# A nanobody against an ArsR family regulator

Let's begin with a leucine. It sits on a strand of our target, an ArsR family transcriptional regulator from Nitrososphaerota, and it offers a binder both a greasy side chain to cover and a backbone open to hydrogen bonds.

Here is the target: MSGREYSRKLVRPGSEIYSRIIEVLEKLGGKAMESNLLEELKKRGFDVSLPELRNMLMKLEIRDKVRVLSLDEERRVVELLVRLRSPEKA

And here is our starting nanobody: EVQLLESGGGEVQPGGSLRLSCAASGFTISNYWMSWYRQAPGKQREWVSIITDIGIANYAESVKGRFTISRDNAKNTLYLQMSSLRAEDTAVYYCARVDFSGATPGGRAAHYWGQGTLVTVKP

A model of the two together, with the target as the first chain:
């Protein structure tokens, strides 16, 4: 990628990140370890820290889009409560 | 009836290896998130590893790189391959099925537990 950084897009609160979180959760089967969700977002070019992800998940939870549950004192899982529209072949 | 039966525990020298098994009955293991926990004498039970219903594994930092969770869906059995064992790994190890349907929002996911298998790493 001559003269261009591949993953230089900044993550902005209230932007496309929320739909991406929901999309990734659906791809992961509707439930995911918080750590896996974070890793998958980073792989897709979103430079998100764990505190930032937790803040975004809290906002999604307030809007009843996800549920955040604890496995232990440190580990969380995220469950998708809404379904994205089923993919249609175009 | 849901049953989880752990086996494979025993005594091992530091640096040694053990493979734990958890035979499941009454449900199909691949439909659930499955986990290993452990409890050392006088300590609280702590999470060790989890494998999701789609096969994604995660580990506690203390065991990452040394333990591997896996499953054999045809045998309905969960495994924990432990290597480079240390004295701090001495504990009763528990297999658990994670139930999301029994949890309240913002609460803790419910678990269905086995009886445990003892792993002792000699000093």
């Amino acid at each position: 990628m001559s003269g261009r950084e591949y993953s230089r897009k900044l993550v902005r609160p209230g932007s496309e990140i929320y739909s991406r979180i929901i999309e990734v959760l659906e791809k992961l089967g509707g439930k995911a370890m918080e750590s896996n969700l974070l890793e998958e977002l980073k792989k897709r070019g979103f430079d998100v820290s764990l505190p930032e992800l937790r803040n975004m998940l809290m906002k999604l939870e307030i809007r009843d889009k996800v549920r955040v549950l604890s496995l232990d004192e440190e580990r969380r899982v995220v469950e998708l409560l809404v379904r994205l529209r089923s993919p249609e072949k175009a | 009836e849901v049953q989880l039966l752990e086996s494979g525990g025993g005594e091992v020298q530091p640096g040694g290896s053990l493979r734990l098994s958890c035979a499941a009955s009454g449900f199909t293991i691949s439909n659930y998130w499955m986990s290993w926990y452990r409890q050392a004498p006088g300590k609280q039970r702590e999470w060790v590893s989890i494998i999701t219903d789609i096969g994604i594994a995660n580990y506690a930092e203390s065991v990452k790189g040394r333990f591997t969770i896996s499953r054999d869906n045809a045998k309905n059995t969960l495994y924990l391959q432990m290597s480079s064992l240390r004295a701090e790994d001495t504990a009763v190890y528990y297999c658990a099925r994670v139930d999301f349907s029994g949890a309240t929002p913002g609460g803790r996911a419910a678990h269905y537990w086995g009886q445990g298998t003892l792993v002792t790493v000699k000093p």

Every structure and every effect on binding that I describe is computed, not measured. Numbering runs sequentially along each chain, not by an antibody scheme.

Our leucine is the target's Leu71. The binder's CDR3 loop runs alongside its strand, pairing with the backbone of target residues Val68 and Ser70. Next door, CDR1, CDR2 and the framework gather around the target's Met33. We compare each candidate with the current lead, initially this starting design.

## The Met33 patch and the Leu71 strand

Our first candidate combines p.Trp33Ser and p.Arg108Asn. The binder's Trp33, in CDR1, lies across the target's Lys31, Ala32, Met33 and Val77. Arg108, in CDR3, hydrogen-bonds to the target's Leu71 backbone and touches Asp72.

The predicted effect on affinity is severely detrimental, and no reliable binding pose emerges. Losing the broad indole ring is a plausible cause, though this pair cannot separate the two mutations.

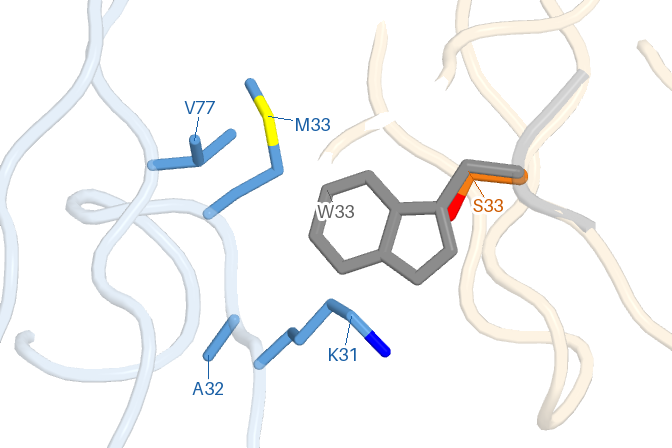
Here p.Trp33Ser is laid onto the earlier pose, with the old side chain gray, the new one orange, and target residues Lys31, Ala32, Met33 and Val77 blue. Only one of the repeated predictions is pictured each time, with dashes for its possible hydrogen bonds; the text goes by what most predictions agree on, which may be fewer bonds.

Next is p.Val98Trp, at a CDR3 valine that rests on the target's Leu71. Compared with the current lead, this binder shows essentially no change in predicted affinity. The tryptophan reaches the target's Val77 as well, but binder residues Tyr37 and Ala109 lose their hydrogen bonds to the strand. Gains and losses may cancel, and we keep valine.

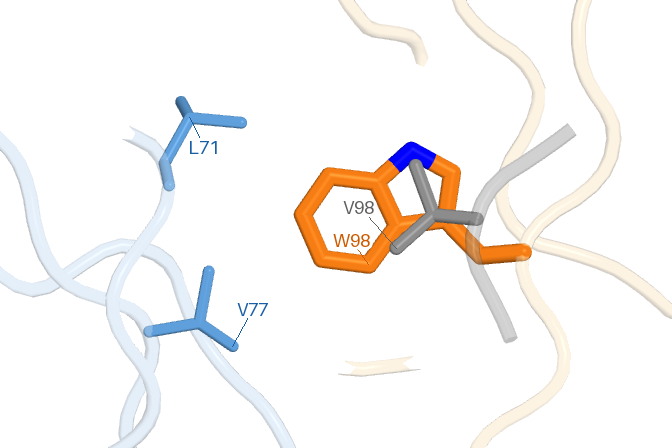
We see p.Val98Trp with target residues Leu71 and Val77.

Now take p.Ala109Val. This CDR3 alanine meets the target through a backbone hydrogen bond with Ser70. Owing to the mutation, the modelled complex strengthens greatly, and this becomes the current lead.

Valine keeps that bond and adds contact with the target's Leu69 and Leu71. Elsewhere in the binder, Phe100 gains a backbone hydrogen bond to target Arg67, while Tyr37 loses its bond to target Leu71. A branched, strand-friendly side chain probably pays by burying those leucines without disturbing the backbone pairing.

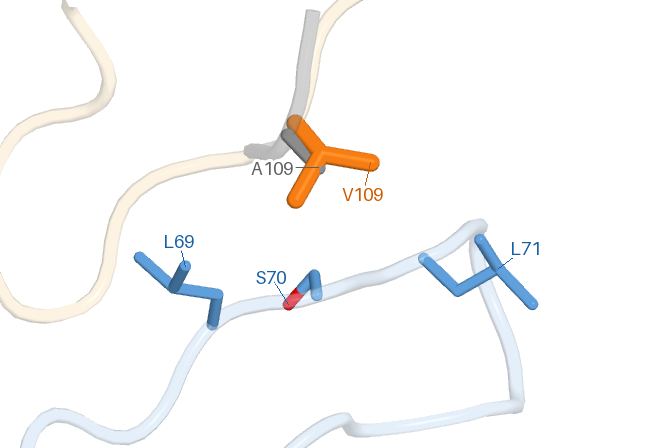
This is p.Ala109Val beside target residues Leu69, Ser70 and Leu71.

## CDR2 beside Leu28

In CDR2, p.Ile54Phe replaces an isoleucine touching the target's Leu28 and Gly29. In this variant, the predicted interaction is preserved. The ring meets the same residues, so its extra bulk seems to buy nothing, and we leave it behind.

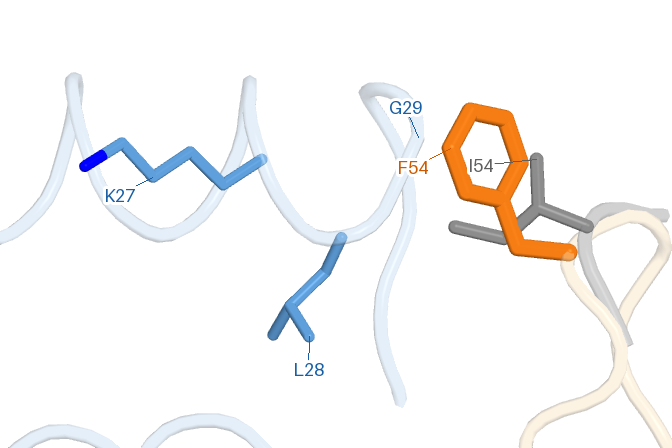
Target residues Lys27, Leu28 and Gly29 accompany p.Ile54Phe.

## CDR3 along the strand

The next candidate carries p.Ala103Tyr and p.Arg108His. In the current lead, Ala103 touches the target's Leu69 and makes a backbone hydrogen bond to Arg67, while Arg108 now lies against the target's Ser70 and Asp72. With these mutations, predicted affinity falls.

Tyrosine contacts target Arg67 and Leu69, but binder positions 100 and 103 both lose their backbone bonds to Arg67. Histidine keeps only target Ser70. Those losses may explain the drop, but we cannot assign it to either mutation, and neither is kept.

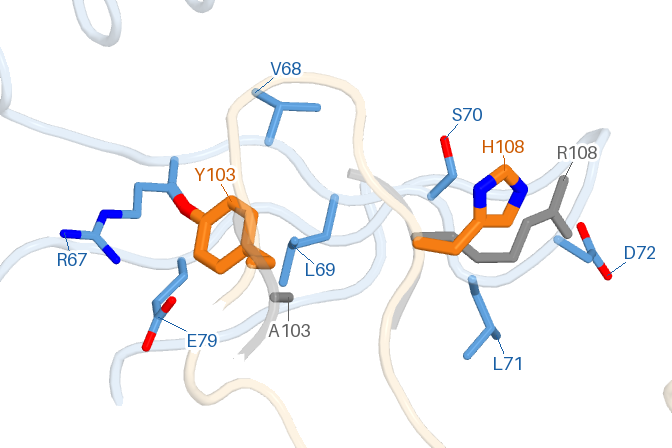
Both p.Ala103Tyr and p.Arg108His appear with the target's Arg67 to Asp72 stretch and Glu79.

What about p.Arg108Lys alone, replacing that arginine beside the target's Ser70 and Asp72? It is predicted to make the binder neither tighter nor looser. Lysine trades those contacts for a salt bridge with the target's Glu73. Charged groups give up favorable contact with water to pair, which may be why we gain nothing.

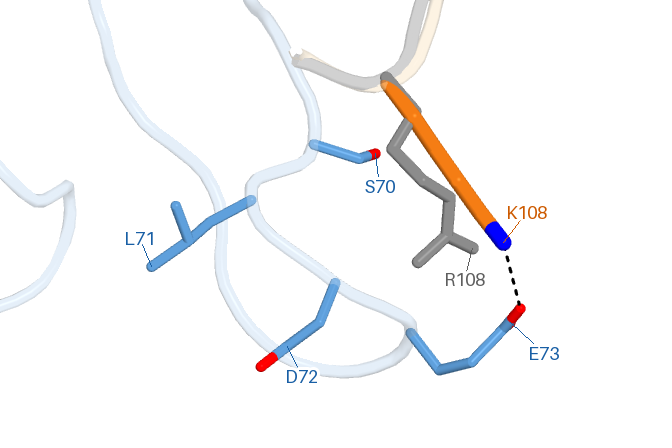
We see p.Arg108Lys with target residues Ser70, Asp72 and Glu73.

With p.Arg108Ser, the same neighbor of target Ser70 and Asp72 becomes small and neutral. The expected effect on affinity is essentially none. Serine only grazes Ser70, which suggests that the arginine's length and charge contribute little overall. The current lead stands.

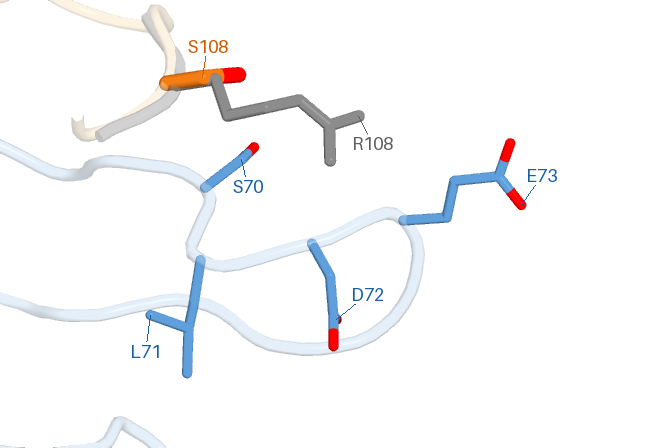
This is p.Arg108Ser near target residues Ser70 through Glu73.

One position back, p.Gly107Ala alters a glycine whose backbone pairs with the target's Ser70. Against the current lead, this binder shows no real change in computed affinity. The backbone bond survives, and the added methyl apparently finds nothing to cover. We keep glycine.

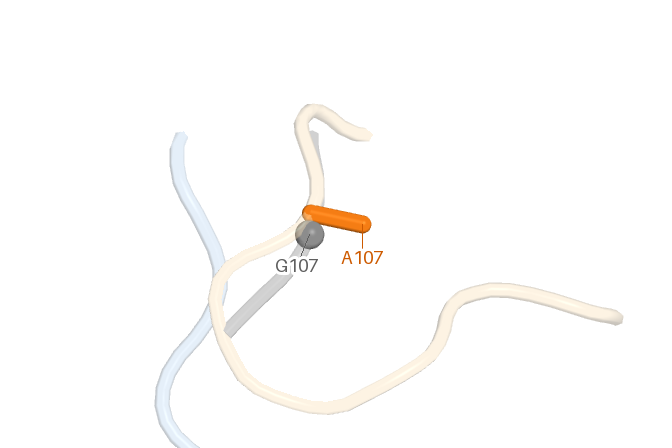
Here is p.Gly107Ala, with no target residue close enough to draw.

Now comes p.Arg108Val, again at the arginine lying against the target's Ser70 and Asp72. Owing to this mutation, the predicted complex strengthens, and we carry it forward. Valine touches only Ser70, so the contacts don't explain the gain. Perhaps its branching near the backbone favors an extended conformation more than arginine, lysine or serine does.

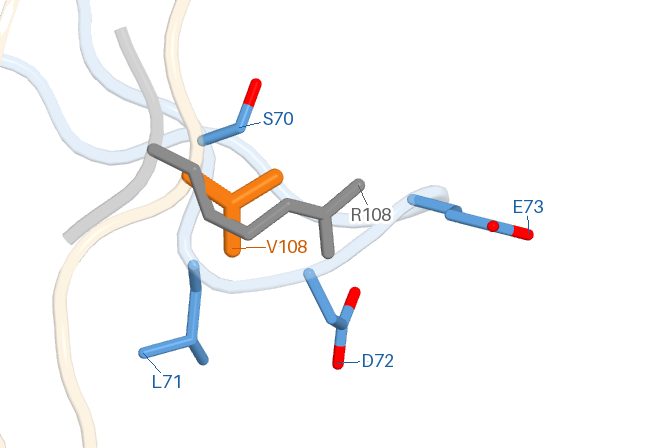
Target residues Ser70 through Glu73 accompany p.Arg108Val.

## Across the three loops

We next pair p.Trp33Tyr with p.Val108Tyr. The tryptophan covers the target's Lys31, Ala32, Met33 and Val77, and the valine touches its Ser70. In this variant, the predicted interaction is greatly weakened, and the binder cannot be placed with confidence. Tyrosine may be a poor substitute for the larger indole, but the helpful valine is gone too, so the cause stays open. We keep neither mutation.

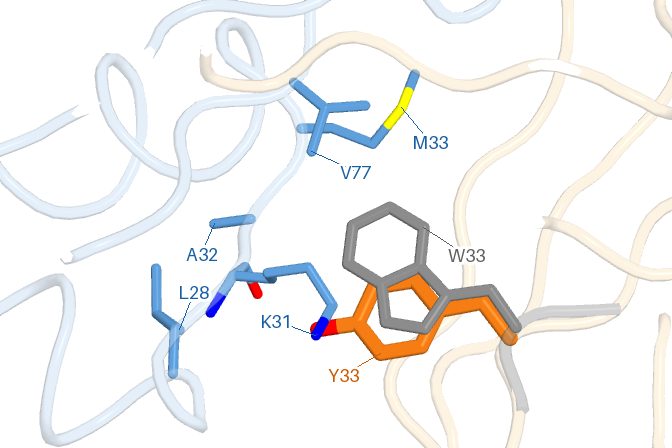
Here p.Trp33Tyr is laid onto the earlier pose, among target residues Leu28, Lys31, Ala32, Met33 and Val77.

Within CDR2, consider p.Ile54Val together with p.Ala57Pro. Ile54 contacts the target's Leu28 and Gly29, while Ala57 just brushes its Asn36. With this pair, predicted affinity rises, and both mutations join the current lead.

Valine keeps only target Gly29, proline still just brushes Asn36, and the binder's framework Trp47 gains contact with target Leu71. Proline might stiffen the loop, or the smaller valine might let the binder settle differently. Neither is tested alone.

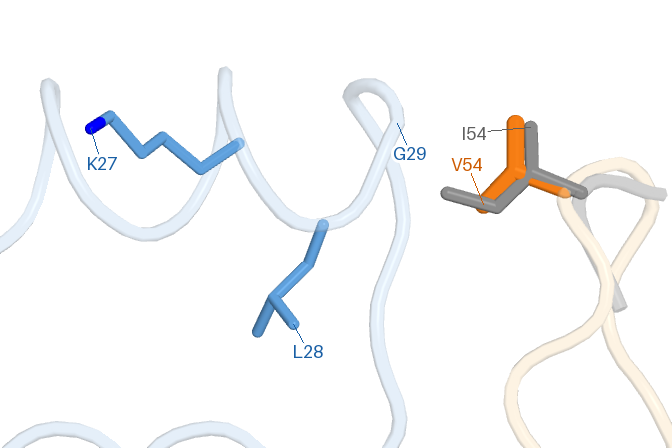
We see p.Ile54Val with target residues Lys27, Leu28 and Gly29.

Back in CDR3, p.Gly107Leu puts a larger side chain on the glycine that pairs with the target's Ser70. It is expected to leave the binder about as tight as before. The backbone bond gives way to a glancing contact, and the binder's Trp47 and Val109 lose touch with target Leu71 and Leu69, respectively. The contacts don't tell us why that costs so little. Glycine stays.

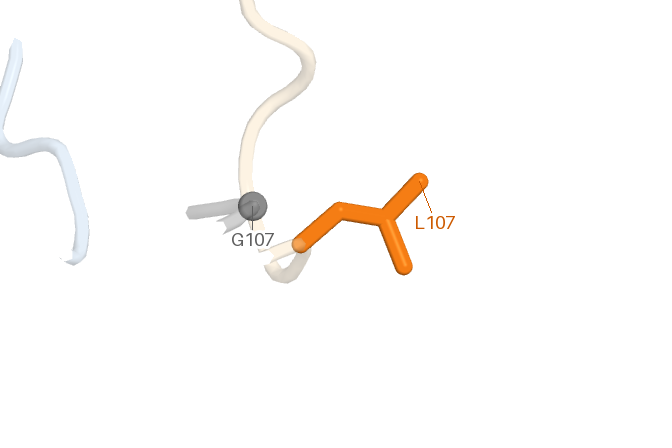
This is p.Gly107Leu, with no target residue near enough to show.

## CDR2 between Leu28 and Asn36

Our next mutation, p.Ile56Pro, replaces an isoleucine that leans on the target's Leu28. The predicted effect on affinity is strongly detrimental. Proline loses Leu28 and only skims target Asn36, while the binder's Asn58 no longer nestles against Asn36 and Trp47 leaves target Leu71. Proline probably both removes a useful hydrophobic contact and distorts the loop, so we keep isoleucine.

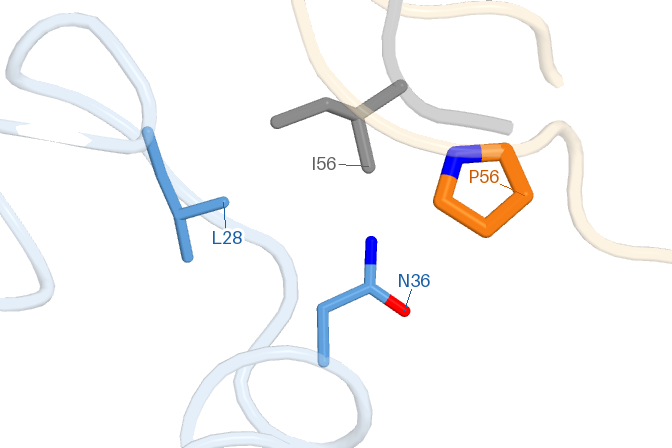
Target residues Leu28 and Asn36 accompany p.Ile56Pro.

Nearby, p.Val54Tyr changes the valine that touches the target's Gly29. Relative to the current lead, this binder shows about the same predicted affinity. Tyrosine reaches target Leu28 as well, as isoleucine and phenylalanine do, so touching Leu28 from here seems to matter little. We stay with valine.

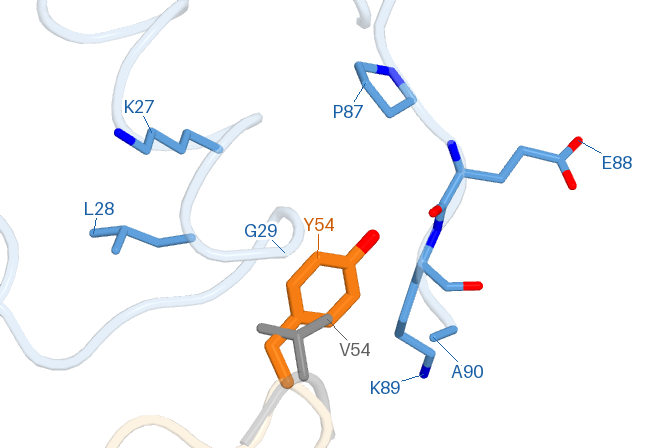
We see p.Val54Tyr with the target's Lys27 to Gly29 and Pro87 to Ala90.

## Around Leu71, Met33 and the paired backbone

We return to p.Val98Trp, now in the current lead, where Val98 still rests on the target's Leu71. Owing to this mutation, the modelled complex weakens sharply, and we discard it.

Tryptophan reaches the target's Met33, Leu71 and Val77, but binder residues Ile50, Val109 and His111 all lose contact with Leu71. Remember that this mutation is neutral in the starting design, which has alanine at 109. With the space around Leu71 better filled, the big ring probably displaces useful neighbors.

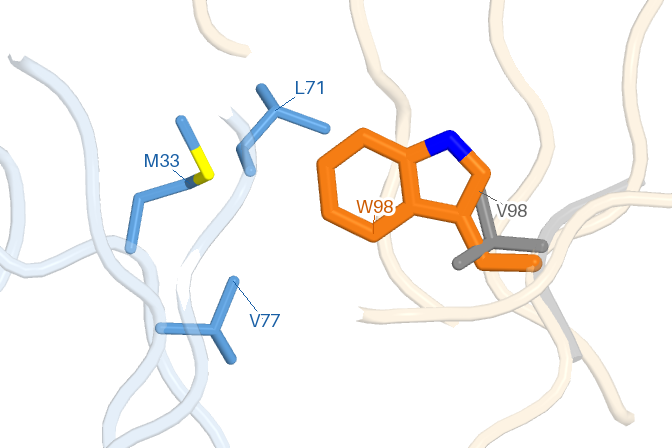
This is p.Val98Trp among target residues Met33, Leu71 and Val77.

In CDR1, p.Trp33Val changes only the tryptophan spanning the target's Lys31, Ala32, Met33 and Val77. In this variant, the predicted interaction is weakened. Valine retains just Lys31, suggesting that the patch needs breadth as well as hydrophobicity. That also fits both double mutants that remove this tryptophan, and we keep it.

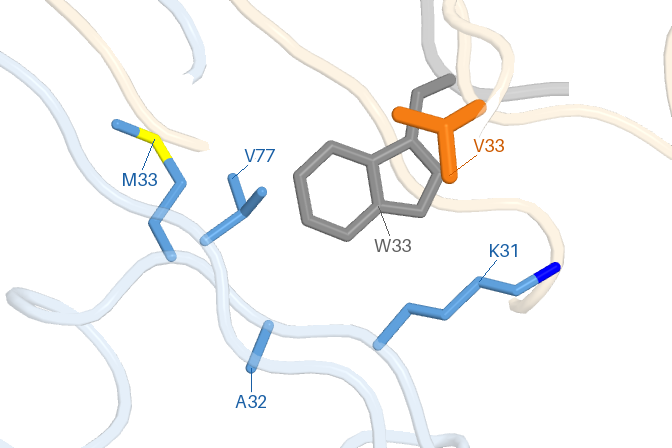
Target residues Lys31, Ala32, Met33 and Val77 accompany p.Trp33Val.

In CDR3, p.Gly106Leu replaces a glycine whose backbone hydrogen-bonds with that of the target's Val68. With this mutation, computed affinity stays about where it is. Leucine finds no lasting contact, and the binder's Ala103 slips off target Leu69. This part of the loop may be adaptable, though the contacts don't explain the tolerance. The current lead is unchanged.

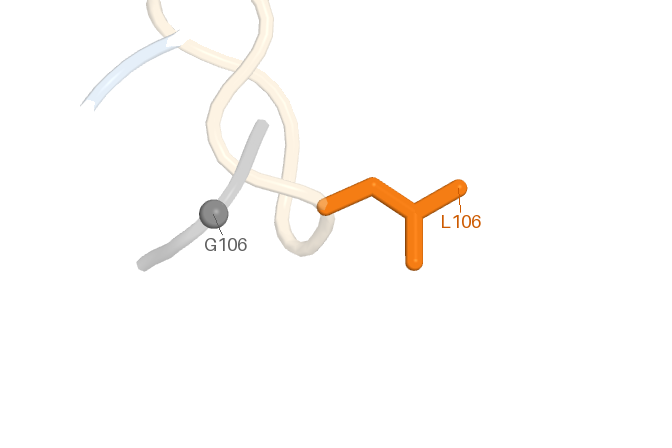
For p.Gly106Leu, the old binder is laid onto the new pose, with no target residue close enough to draw.

Now consider p.Ile50Phe, at a CDR2 isoleucine that bridges the target's Met33 and Leu71. It is predicted to make a much looser binder than the current lead. Phenylalanine touches the same pair, yet the binder's Trp33, Val54 and Ile56 lose target Met33, Gly29 and Leu28, respectively. The ring probably acts as a wedge, lifting its neighbors away, so isoleucine stays.

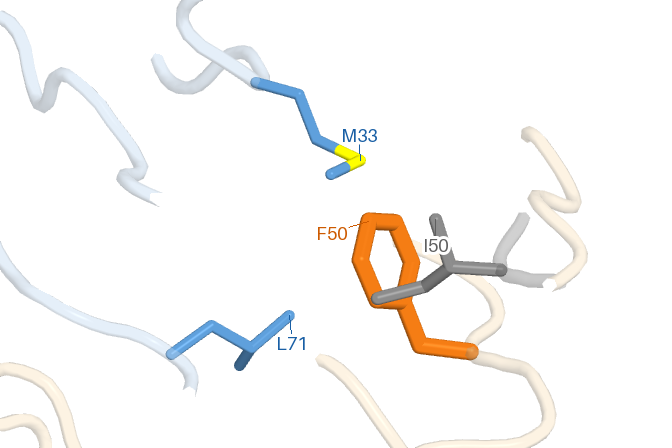
We see p.Ile50Phe with target residues Met33 and Leu71.

## The whole interface

The best design overall carries p.Ile54Val, p.Ala57Pro, p.Arg108Val and p.Ala109Val. It is predicted to bind far better than the start, with a confidently modelled interface.

Here is its sequence: EVQLLESGGGEVQPGGSLRLSCAASGFTISNYWMSWYRQAPGKQREWVSIITDVGIPNYAESVKGRFTISRDNAKNTLYLQMSSLRAEDTAVYYCARVDFSGATPGGVVAHYWGQGTLVTVKP

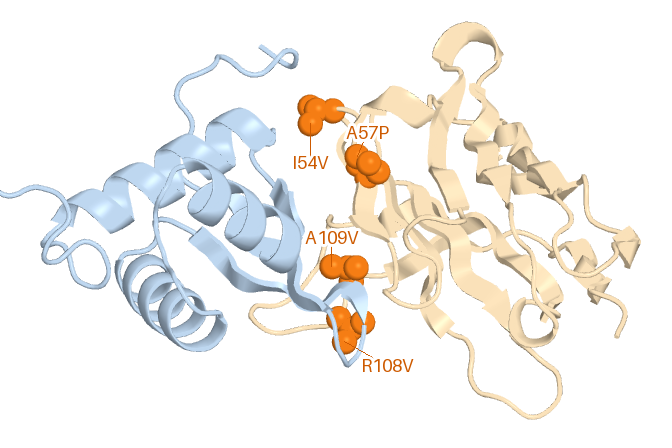
The whole final complex has the target in pale blue and the binder in pale orange, with side chains that differ from the start as orange spheres.

So what does this target want? The predictions favor a snug hydrophobic enclosure of its Leu71, built from the binder's Ile50, Val98 and Val109 alongside Trp47 and His111. Valine at 109 gives the clearest gain, covering target Leu69 and Leu71 while its backbone pairs with Ser70.

They also favor a broad tryptophan at binder position 33 over the target's Met33 patch, isoleucine at 56 against its Leu28, and valine at 108, where a salt bridge brings no advantage. The binder's Val54 and Pro57 are supported only as a pair. Its Phe100 covers target Lys31, Leu69 and Val77, and its Asn58 hydrogen-bonds to target Ser35 and Asn36, but neither is tested by mutation.

Larger side chains at binder positions 54, 106 and 107 are individually tolerated without predicted benefit. What the predictions warn against is shrinking Trp33, putting proline at 56, and forcing an aromatic ring into position 50 or 98 once the target's leucine is already closely surrounded.